# Side-chain replacements in a minibinder against a BPSL0067 family protein

The starting design was a helical minibinder of 93 residues, positioned against a BPSL0067 family protein from Rhodospirillales. All structures and binding effects described here were computed, and none was measured.

Target sequence: MAKVIAGNTQVGESSECVALVKHLAPEVGRAADWQEGPPIRDFGVPPLERGTPIATFKNGRYPNKSSGNHAAIFLEYGVHDGQRGIWVFDQSKNDPPQKTFKQFPGRAEHYSVIKRK

Starting binder sequence: SLDDLSDREVALRFARIFLLRPESEFNAFMRKNWKKLEKRFKKVAKKYGKDVEKYIEEVENADPDFDYDDAFNKLPIKAKVAVMRELLKVHDQ

The two are predicted to dock like this:
Amino acid sequence: MAKVIAGNTQVGESSECVALVKHLAPEVGRAADWQEGPPIRDFGVPPLERGTPIATFKNGRYPNKSSGNHAAIFLEYGVHDGQRGIWVFDQSKNDPPQKTFKQFPGRAEHYSVIKRK
Amino acid sequence: SLDDLSDREVALRFARIFLLRPESEFNAFMRKNWKKLEKRFKKVAKKYGKDVEKYIEEVENADPDFDYDDAFNKLPIKAKVAVMRELLKVHDQ
């Protein structure tokens, strides 16, 4: 049964993050059609514009499984609590979408730009 | 009406209008509309307490280099969404 939180209906795990990306960047199409683009690396590589859709990939594709994958909207490279990383707009389980930080190392380098085939 | 939107719908609309555009546009909007926003945020503070009160004070004392986005993002998520609703209401006027 879906858990209701603060005016949002929780539908499922990774489906919320995919739905967010498709809403804000509809040109990327269905997650099943996403292809892995350039990986995000430390020190601002590659240069990216605010609003770029990004995701974690496995073997060049976005997995059709409930865990181990995530999608977000890139906002900027930055520093938070002394760690370099990326600011993104995404949605975690049980919360409304918000700006969050993914640090290097450990989180940010797992993301690549979404390309559509 | 904005009052009929879920927290998710509010956050998505906020992102489209403010987060996906240059930060200078948000900062200019805050400065231009502060008189209206302050009144609205004081009502939000009645429900969400000292975190929103601190935010109001920080904006009132802001210099031209103040990072409105950083201060906003430090708010607890429920307070943040409540503030987003008021920002959107003023934006839509």
């Amino acid at each position: 049964m879906a858990k209701v939180i603060a005016g949002n209906t929780q539908v499922g795990e990774s489906s919320e993050c995919v739905a967010l990306v498709k809403h804000l960047a509809p040109e990327v199409g269905r997650a099943a059609d996403w292809q892995e683009g350039p990986p995000i690396r430390d020190f601002g590589v590659p240069p990216l514009e605010r609003g770029t859709p990004i995701a974690t990939f496995k073997n060049g594709r976005y997995p059709n499984k409930s865990s181990g994958n995530h999608a977000a909207i890139f906002l900027e490279y930055g520093v938070h609590d002394g760690q370099r990383g990326i600011w993104v707009f995404d949605q975690s389980k049980n919360d409304p979408p918000q700006k969050t930080f993914k640090q290097f190392p450990g989180r940010a380098e797992h993301y690549s730009v979404i390309k559509r085939k | 009406s904005l009052d009929d939107l879920s927290d998710r719908e509010v956050a998505l609309r906020f992102a489209r209008i403010f987060l996906l555009r240059p930060e200078s546009e948000f900062n200019a909007f805050m400065r231009k509309n502060w008189k209206k926003l302050e009144k609205r945020f004081k009502k939000v503070a009645k429900k969400y307490g000292k975190d929103v009160e601190k935010y109001i004070e920080e904006v009132e004392n802001a210099d031209p280099d103040f990072d409105y986005d950083d201060a906003f993002n430090k708010l607890p998520i429920k307070a943040k969404v409540a503030v987003m609703r008021e920002l959107l209401k003023v934006h839509d006027q």

Binder helix 1 supplied much of the interface. Its D7 rested on target P96, while its R8 and A11 met target P97, and R8 also hydrogen-bonded to target Q91. Binder L12 lay against target L20, H23 and L24, and binder R16 hydrogen-bonded to the backbone of that histidine. Binder A15 and L19 shared target F89, with L19 adding a backbone hydrogen bond to target R50. In the following loop, binder L20 touched target L24.

On helix 4, binder D69 formed a salt bridge with target K99, against which binder N73 also lay. On helix 5, binder I77 and V81 met target P96, and target Q98 was contacted by I77 and hydrogen-bonded by binder K80.

## Helix 1 and helix 4 at the target's aromatic residues

In round 1, binding after D7→Q and L19→F was predicted to be weaker than in the starting design. Binder D7 had contacted target P96, and binder L19 target R50 and F89, but the variant could not be placed reliably. A rigid ring may fit beside F89 less well than leucine, although the two replacements were not separated. Neither was kept.

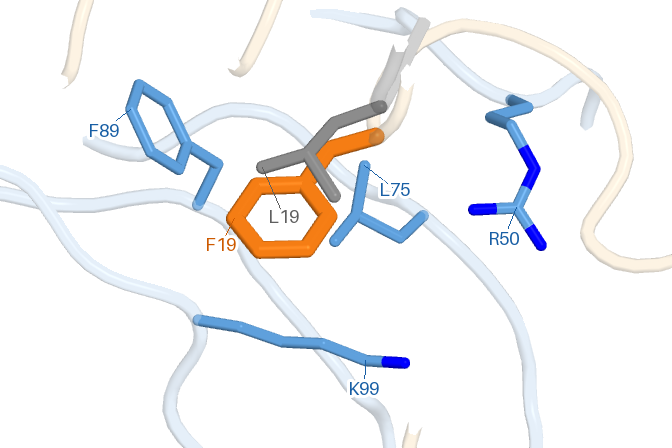
Binder L19→F beside target R50, L75, F89 and K99, with the old side chain in gray, the new one in orange and target residues in blue. These views use one predicted model apiece and draw its polar contacts as dashes; the text counts only contacts that most of the models share.

For binding to the target, A15→S with R16→H in round 2 was predicted to be strongly detrimental. Binder A15 had rested on target F89, and binder R16 had reached the backbone of target H23; the variant had no dependable pose. A hydroxyl may be poorly accommodated against the nonpolar ring, and histidine lacks arginine's reach. The starting design was retained.

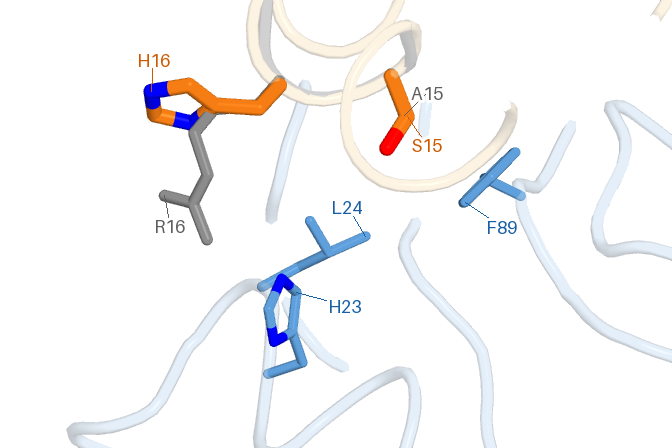
Binder R16→H and A15→S, superimposed on the earlier design's pose, with target H23, L24 and F89.

Round 3 concerned E60→A, D70→L and M84→Q, which together helped predicted binding. Binder D70 had no persistent partner, whereas L70 lay against target W87 in a shifted pose. Binder positions 60 and 84 made no lasting contact before or after. Covering the tryptophan with a nonpolar side chain was a plausible, though unisolated, source of the gain. All three replacements were carried forward.

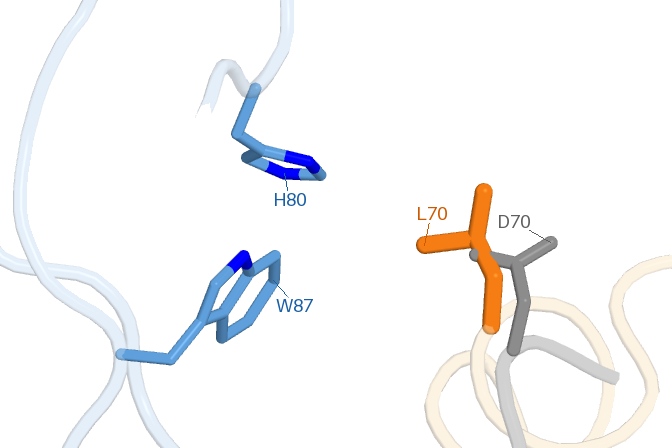
Binder D70→L with target H80 and W87.

In round 4, the predicted affinity of the R8→S, R13→L, Y55→F and D69→S variant sank far below that of the best design so far. Binder R8 had lain across target P96 and P97, but serine only grazed these and target V4. Binder S69 made a hydrogen bond to target K99 in place of the salt bridge, and binder V81 left target P96. Binder positions 13 and 55 had no stable contacts in either design. Reduced packing and the lost charge pair may both have contributed, and the set was discarded.

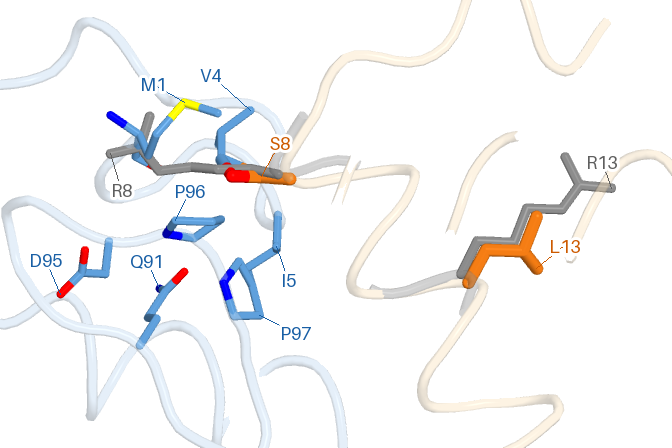
Binder R8→S and R13→L with target M1, V4, I5, Q91, D95, P96 and P97.

The round 5 variant, L19→R with D69→F, was computed to be sharply affinity-lowering. Binder L19 had contacted target R50, F89 and K99, and binder D69 had paired with the same lysine. No trustworthy arrangement emerged, but adding a positive charge near K99 while removing its acidic partner would be expected to be unfavorable. The round 3 design remained in place.

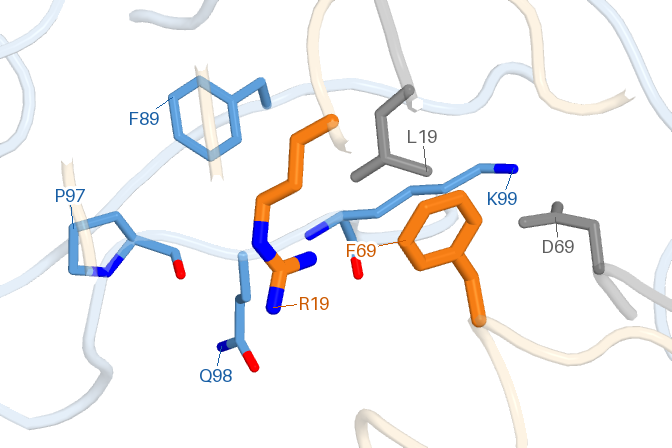
Binder L19→R and D69→F with target F89, P97, Q98 and K99.

## Helix 1 between the target's proline loop and helix

In round 6 the binder was modified through A11→I and R21→S, and its predicted affinity fell. Binder I11 kept alanine's contact with target P97 and added target F89. Binder S21 made a backbone hydrogen bond to target R50, which arginine had only brushed. However, binder I77 and K80 lost target Q98, and binder V81 lost target P96. The bulkier isoleucine may have gained local packing at the expense of helix 5. The pair was not adopted.

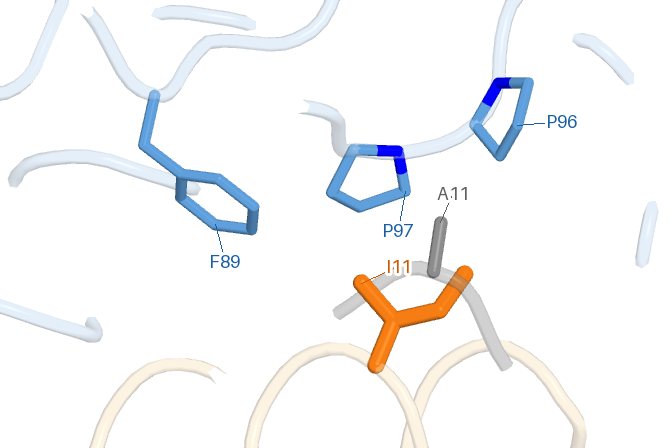
Binder A11→I with target F89, P96 and P97.

Modelled binding after R8→A and L70→E in round 7 was weaker. Binder A8 retained target P97 but not P96, and binder E70 gave up leucine's contact with target W87. The pose moved, breaking hydrogen bonds from binder R16 to target H23 and from binder K80 to target Q98, and separating binder V81 from target P96. Glutamate, like the original aspartate, seemed a poor partner for the tryptophan. Both replacements were set aside.

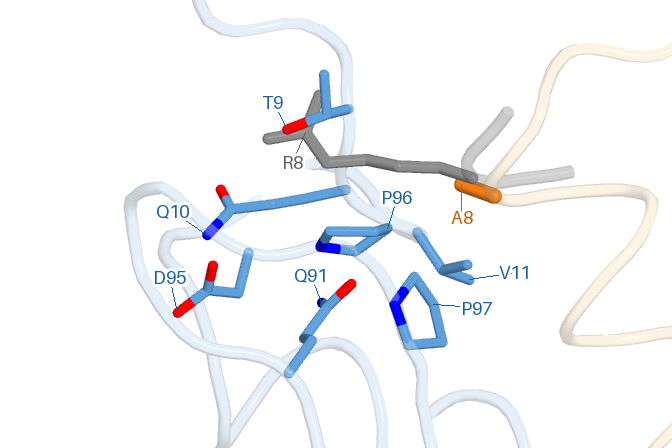
Binder R8→A with target residues including Q91, D95, P96 and P97.

For predicted binding, L12→R with R16→K in round 8 was highly detrimental. Binder L12 had nestled among target T9, H23, L24, F89 and P97, while binder R16 had hydrogen-bonded to target H23 and touched L24. The variant's placement was uncertain. Burying a charge in the largely nonpolar surroundings of L12 was a likely cost, and the round 3 design was kept.

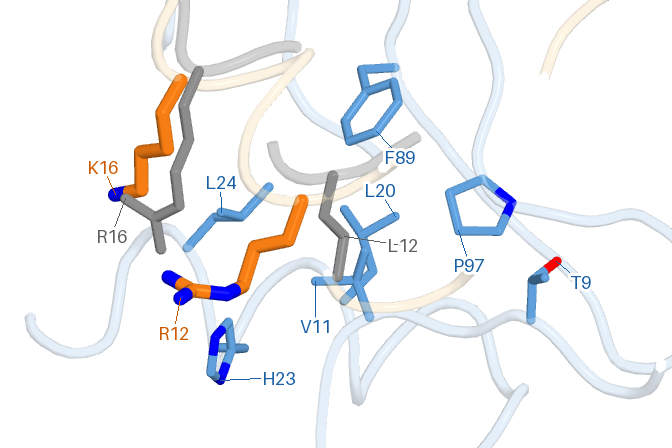
Binder L12→R and R16→K with target T9, V11, L20, H23, L24, F89 and P97.

Round 9 concerned R8→A, A15→G, Y55→F and I77→V, a combination that helped computed binding. As the pose shifted, binder position 8 moved from target P96 and P97 to target K3. Binder G15 only skimmed target F89, where alanine had rested, and binder V77 kept target P96 but not Q98. Binder position 55 still had no regular partner. Binder L12 also lost target P97, and binder V81 lost target P96.

These changes, mostly losses, did not readily explain the gain, although smaller side chains may have let the helices settle differently. R8→A and Y55→F had each appeared in a poorer variant, so neither could be credited alone. All four replacements entered the best design so far.

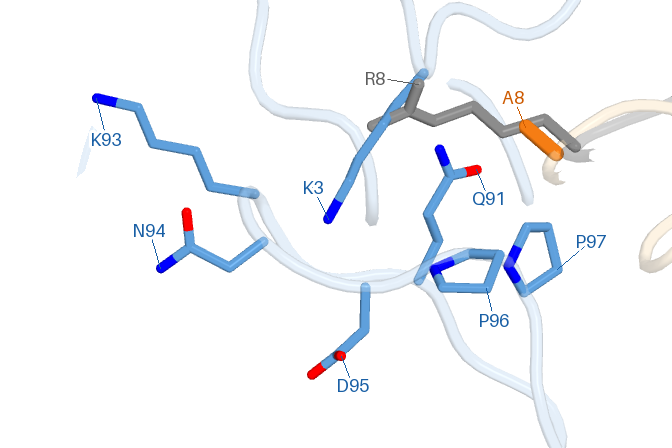
Binder R8→A with target residues including K3, Q91, P96 and P97.

In round 10, the expected affinity of the A11→V and L70→V variant dropped far below that of the best design so far. Binder A11 had sat on target P97, while binder L70 had only marginal contact with target H80 in this pose. The variant yielded no reliable complex. As with isoleucine, a branched side chain at position 11 may have crowded the proline loop. Neither valine was kept.

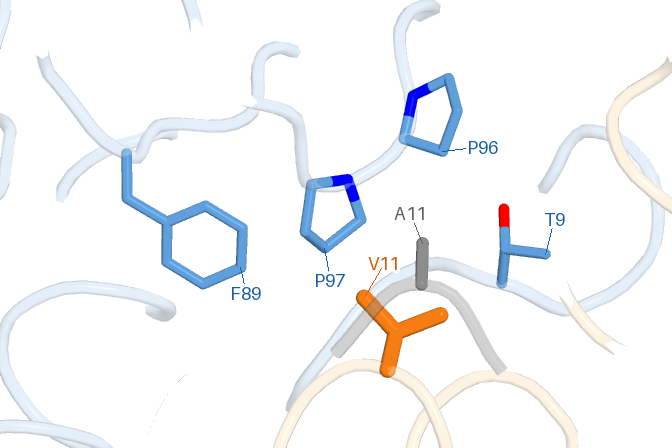
Binder A11→V with target T9, F89, P96 and P97.

## Helix 1, the adjoining loop and the supporting helices

The round 11 variant, L19→D with P22→W, was predicted to be strongly affinity-lowering. Binder L19 had lain against target L75, F89 and K99 and made a backbone hydrogen bond to target R50, which binder P22 lightly touched. The new contacts could not be assigned with confidence. Aspartate would be a poor cover for this partly hydrophobic surface, and tryptophan may have reshaped the loop. The pair was rejected.

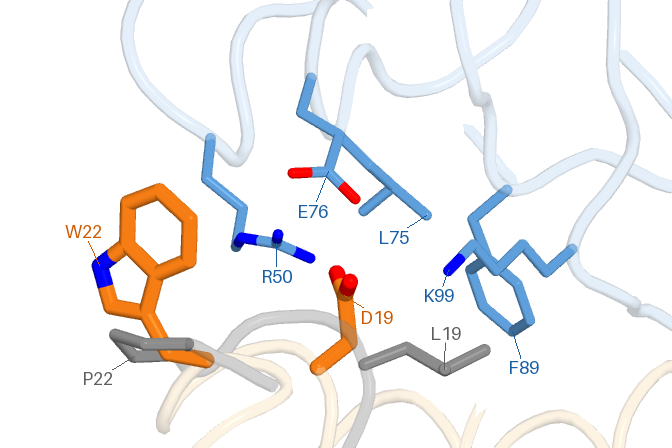
Binder L19→D and P22→W, overlaid on the earlier design's pose, with target R50, L75, E76, F89 and K99.

Round 12 modified the binder through V59→A and F72→L, and its modelled affinity rose. Neither position, in binder helices 3 and 4 respectively, held a persistent target contact before or after, so the contacts offered no explanation. An adjustment of the binder's internal packing was one possibility. Both replacements were carried forward.

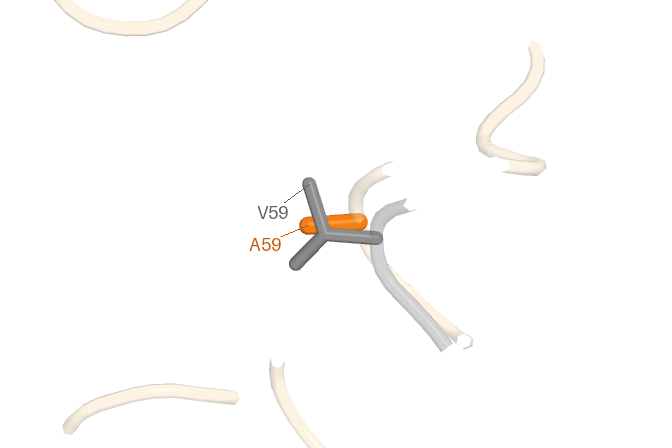
Binder V59→A, with no target residue near enough to be shown.

In round 13, binding after L12→K and L70→V was predicted to be much weaker. Binder L12 had contacted target V4, H23 and L24, and binder L70 had again rested on target W87. No convincing pose was obtained for the variant. Lysine probably shared arginine's difficulty at position 12, and valine may have been too short to cover the tryptophan. The round 12 design was retained.

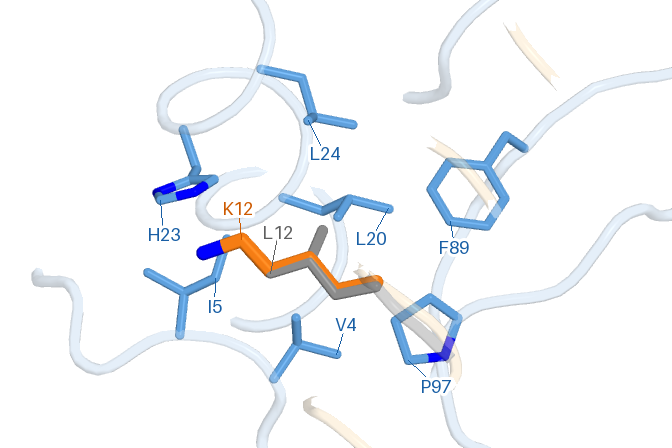
Binder L12→K, superimposed on the earlier design's pose, with target residues including V4, L20, H23 and L24.

For binding to the target, A11→S with R21→M in round 14 was computed to be severely detrimental. Binder S11 touched target P97 as alanine had, and binder M21, like arginine, scarcely reached target R50. These similar contacts did not account for so large a loss, though partial burial of the serine hydroxyl may have contributed. Neither replacement was retained.

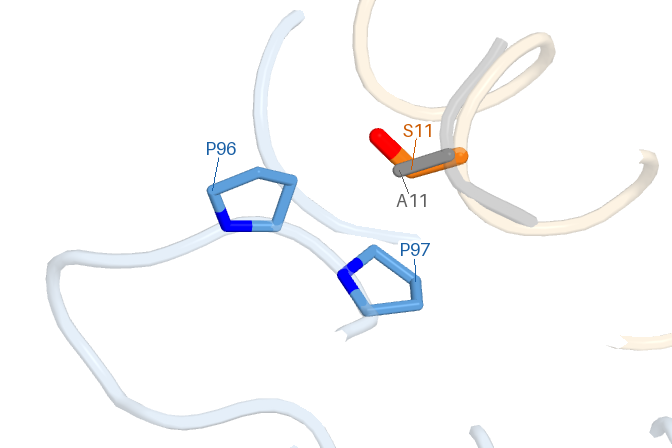
Binder A11→S with target P96 and P97.

## Polar contacts at target H23 and K99

Round 15 concerned R16→E and K74→A, which helped predicted binding. By this stage binder R16 only lay against target L24; E16 preserved that contact and added a hydrogen bond to target H23. Binder position 74 had no stable partner in either form, but neighboring N73 gained packing against target K99. A carboxylate can accept a hydrogen bond from histidine, which may explain the gain, although removing positive charge could also have mattered. Both replacements were kept.

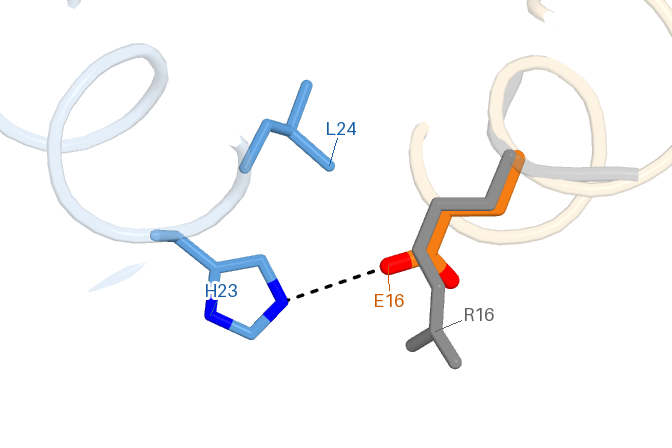
Binder R16→E with target H23 and L24.

In round 16, the predicted affinity of the S6→L, N73→E and V81→I variant fell far below that of the best design so far. Binder E73 still lay against target K99 but lacked asparagine's hydrogen bond to its backbone. Binder I81 touched target P96 as valine had, and binder position 6 remained without a lasting contact. Elsewhere, binder L12 gained target P97 and binder L20 gained target I73 and F89, while binder A8 lost target A2. The lost hydrogen bond may have outweighed the added packing, and the set was discarded.

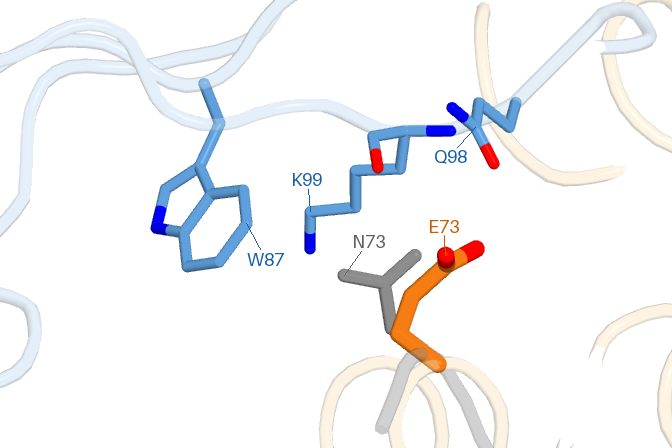
Binder N73→E with target W87, Q98 and K99.

## The interface as a whole

The best design overall came from round 15. It carried R8→A, A15→G, R16→E, Y55→F, V59→A, E60→A, D70→L, F72→L, K74→A, I77→V and M84→Q. Its interface was modelled with confidence, and its predicted binding was far better than that of the starting design.

Final binder sequence: SLDDLSDAEVALRFGEIFLLRPESEFNAFMRKNWKKLEKRFKKVAKKYGKDVEKFIEEAANADPDFDYDLALNALPVKAKVAVQRELLKVHDQ

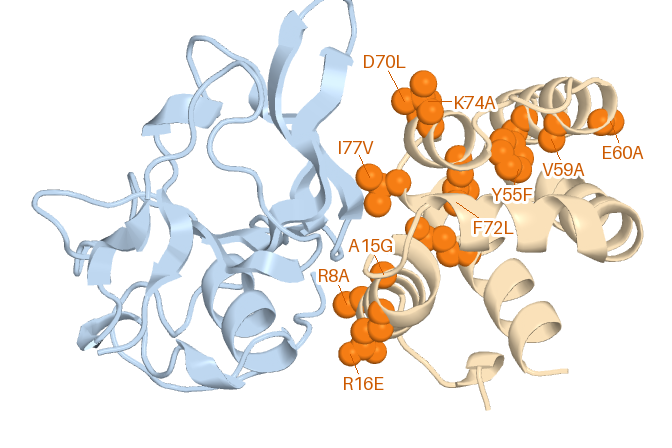
The whole final complex, with the target in pale blue, the binder in pale orange and side chains that differ from the start as orange spheres.

Because every round combined replacements, preferences at single positions remained inferences. On binder helix 1, the predictions favored alanine at 11 against target P97, leucine at 12 against target H23 and L24, and leucine at 19 against target F89 and K99. They accommodated alanine at 8, beside target A2 and K3, together with glycine at 15. On binder helices 4 and 5, the favored design placed leucine at 70 on target W87 and valines at 77 and 81 on target P96.

Around these nonpolar contacts, the predictions favored specific polar partners: binder E16 for target H23, binder D69 and N73 for the charge and backbone of target K99, and binder K80 for target Q98. Binder L19 and R21 added backbone hydrogen bonds to target R50. Binder E23 remained near the like-charged target E76, a possible repulsion that went untested.

The predictions disfavored variants with a charge at binder position 12, a charged or aromatic residue at 19, branching at 11, serine at 11 or 15, an acid or valine at 70, or the loss of D69 or N73. Overall, they favored small side chains against the target's prolines, leucines on its hydrophobic patches and matched polar groups around them.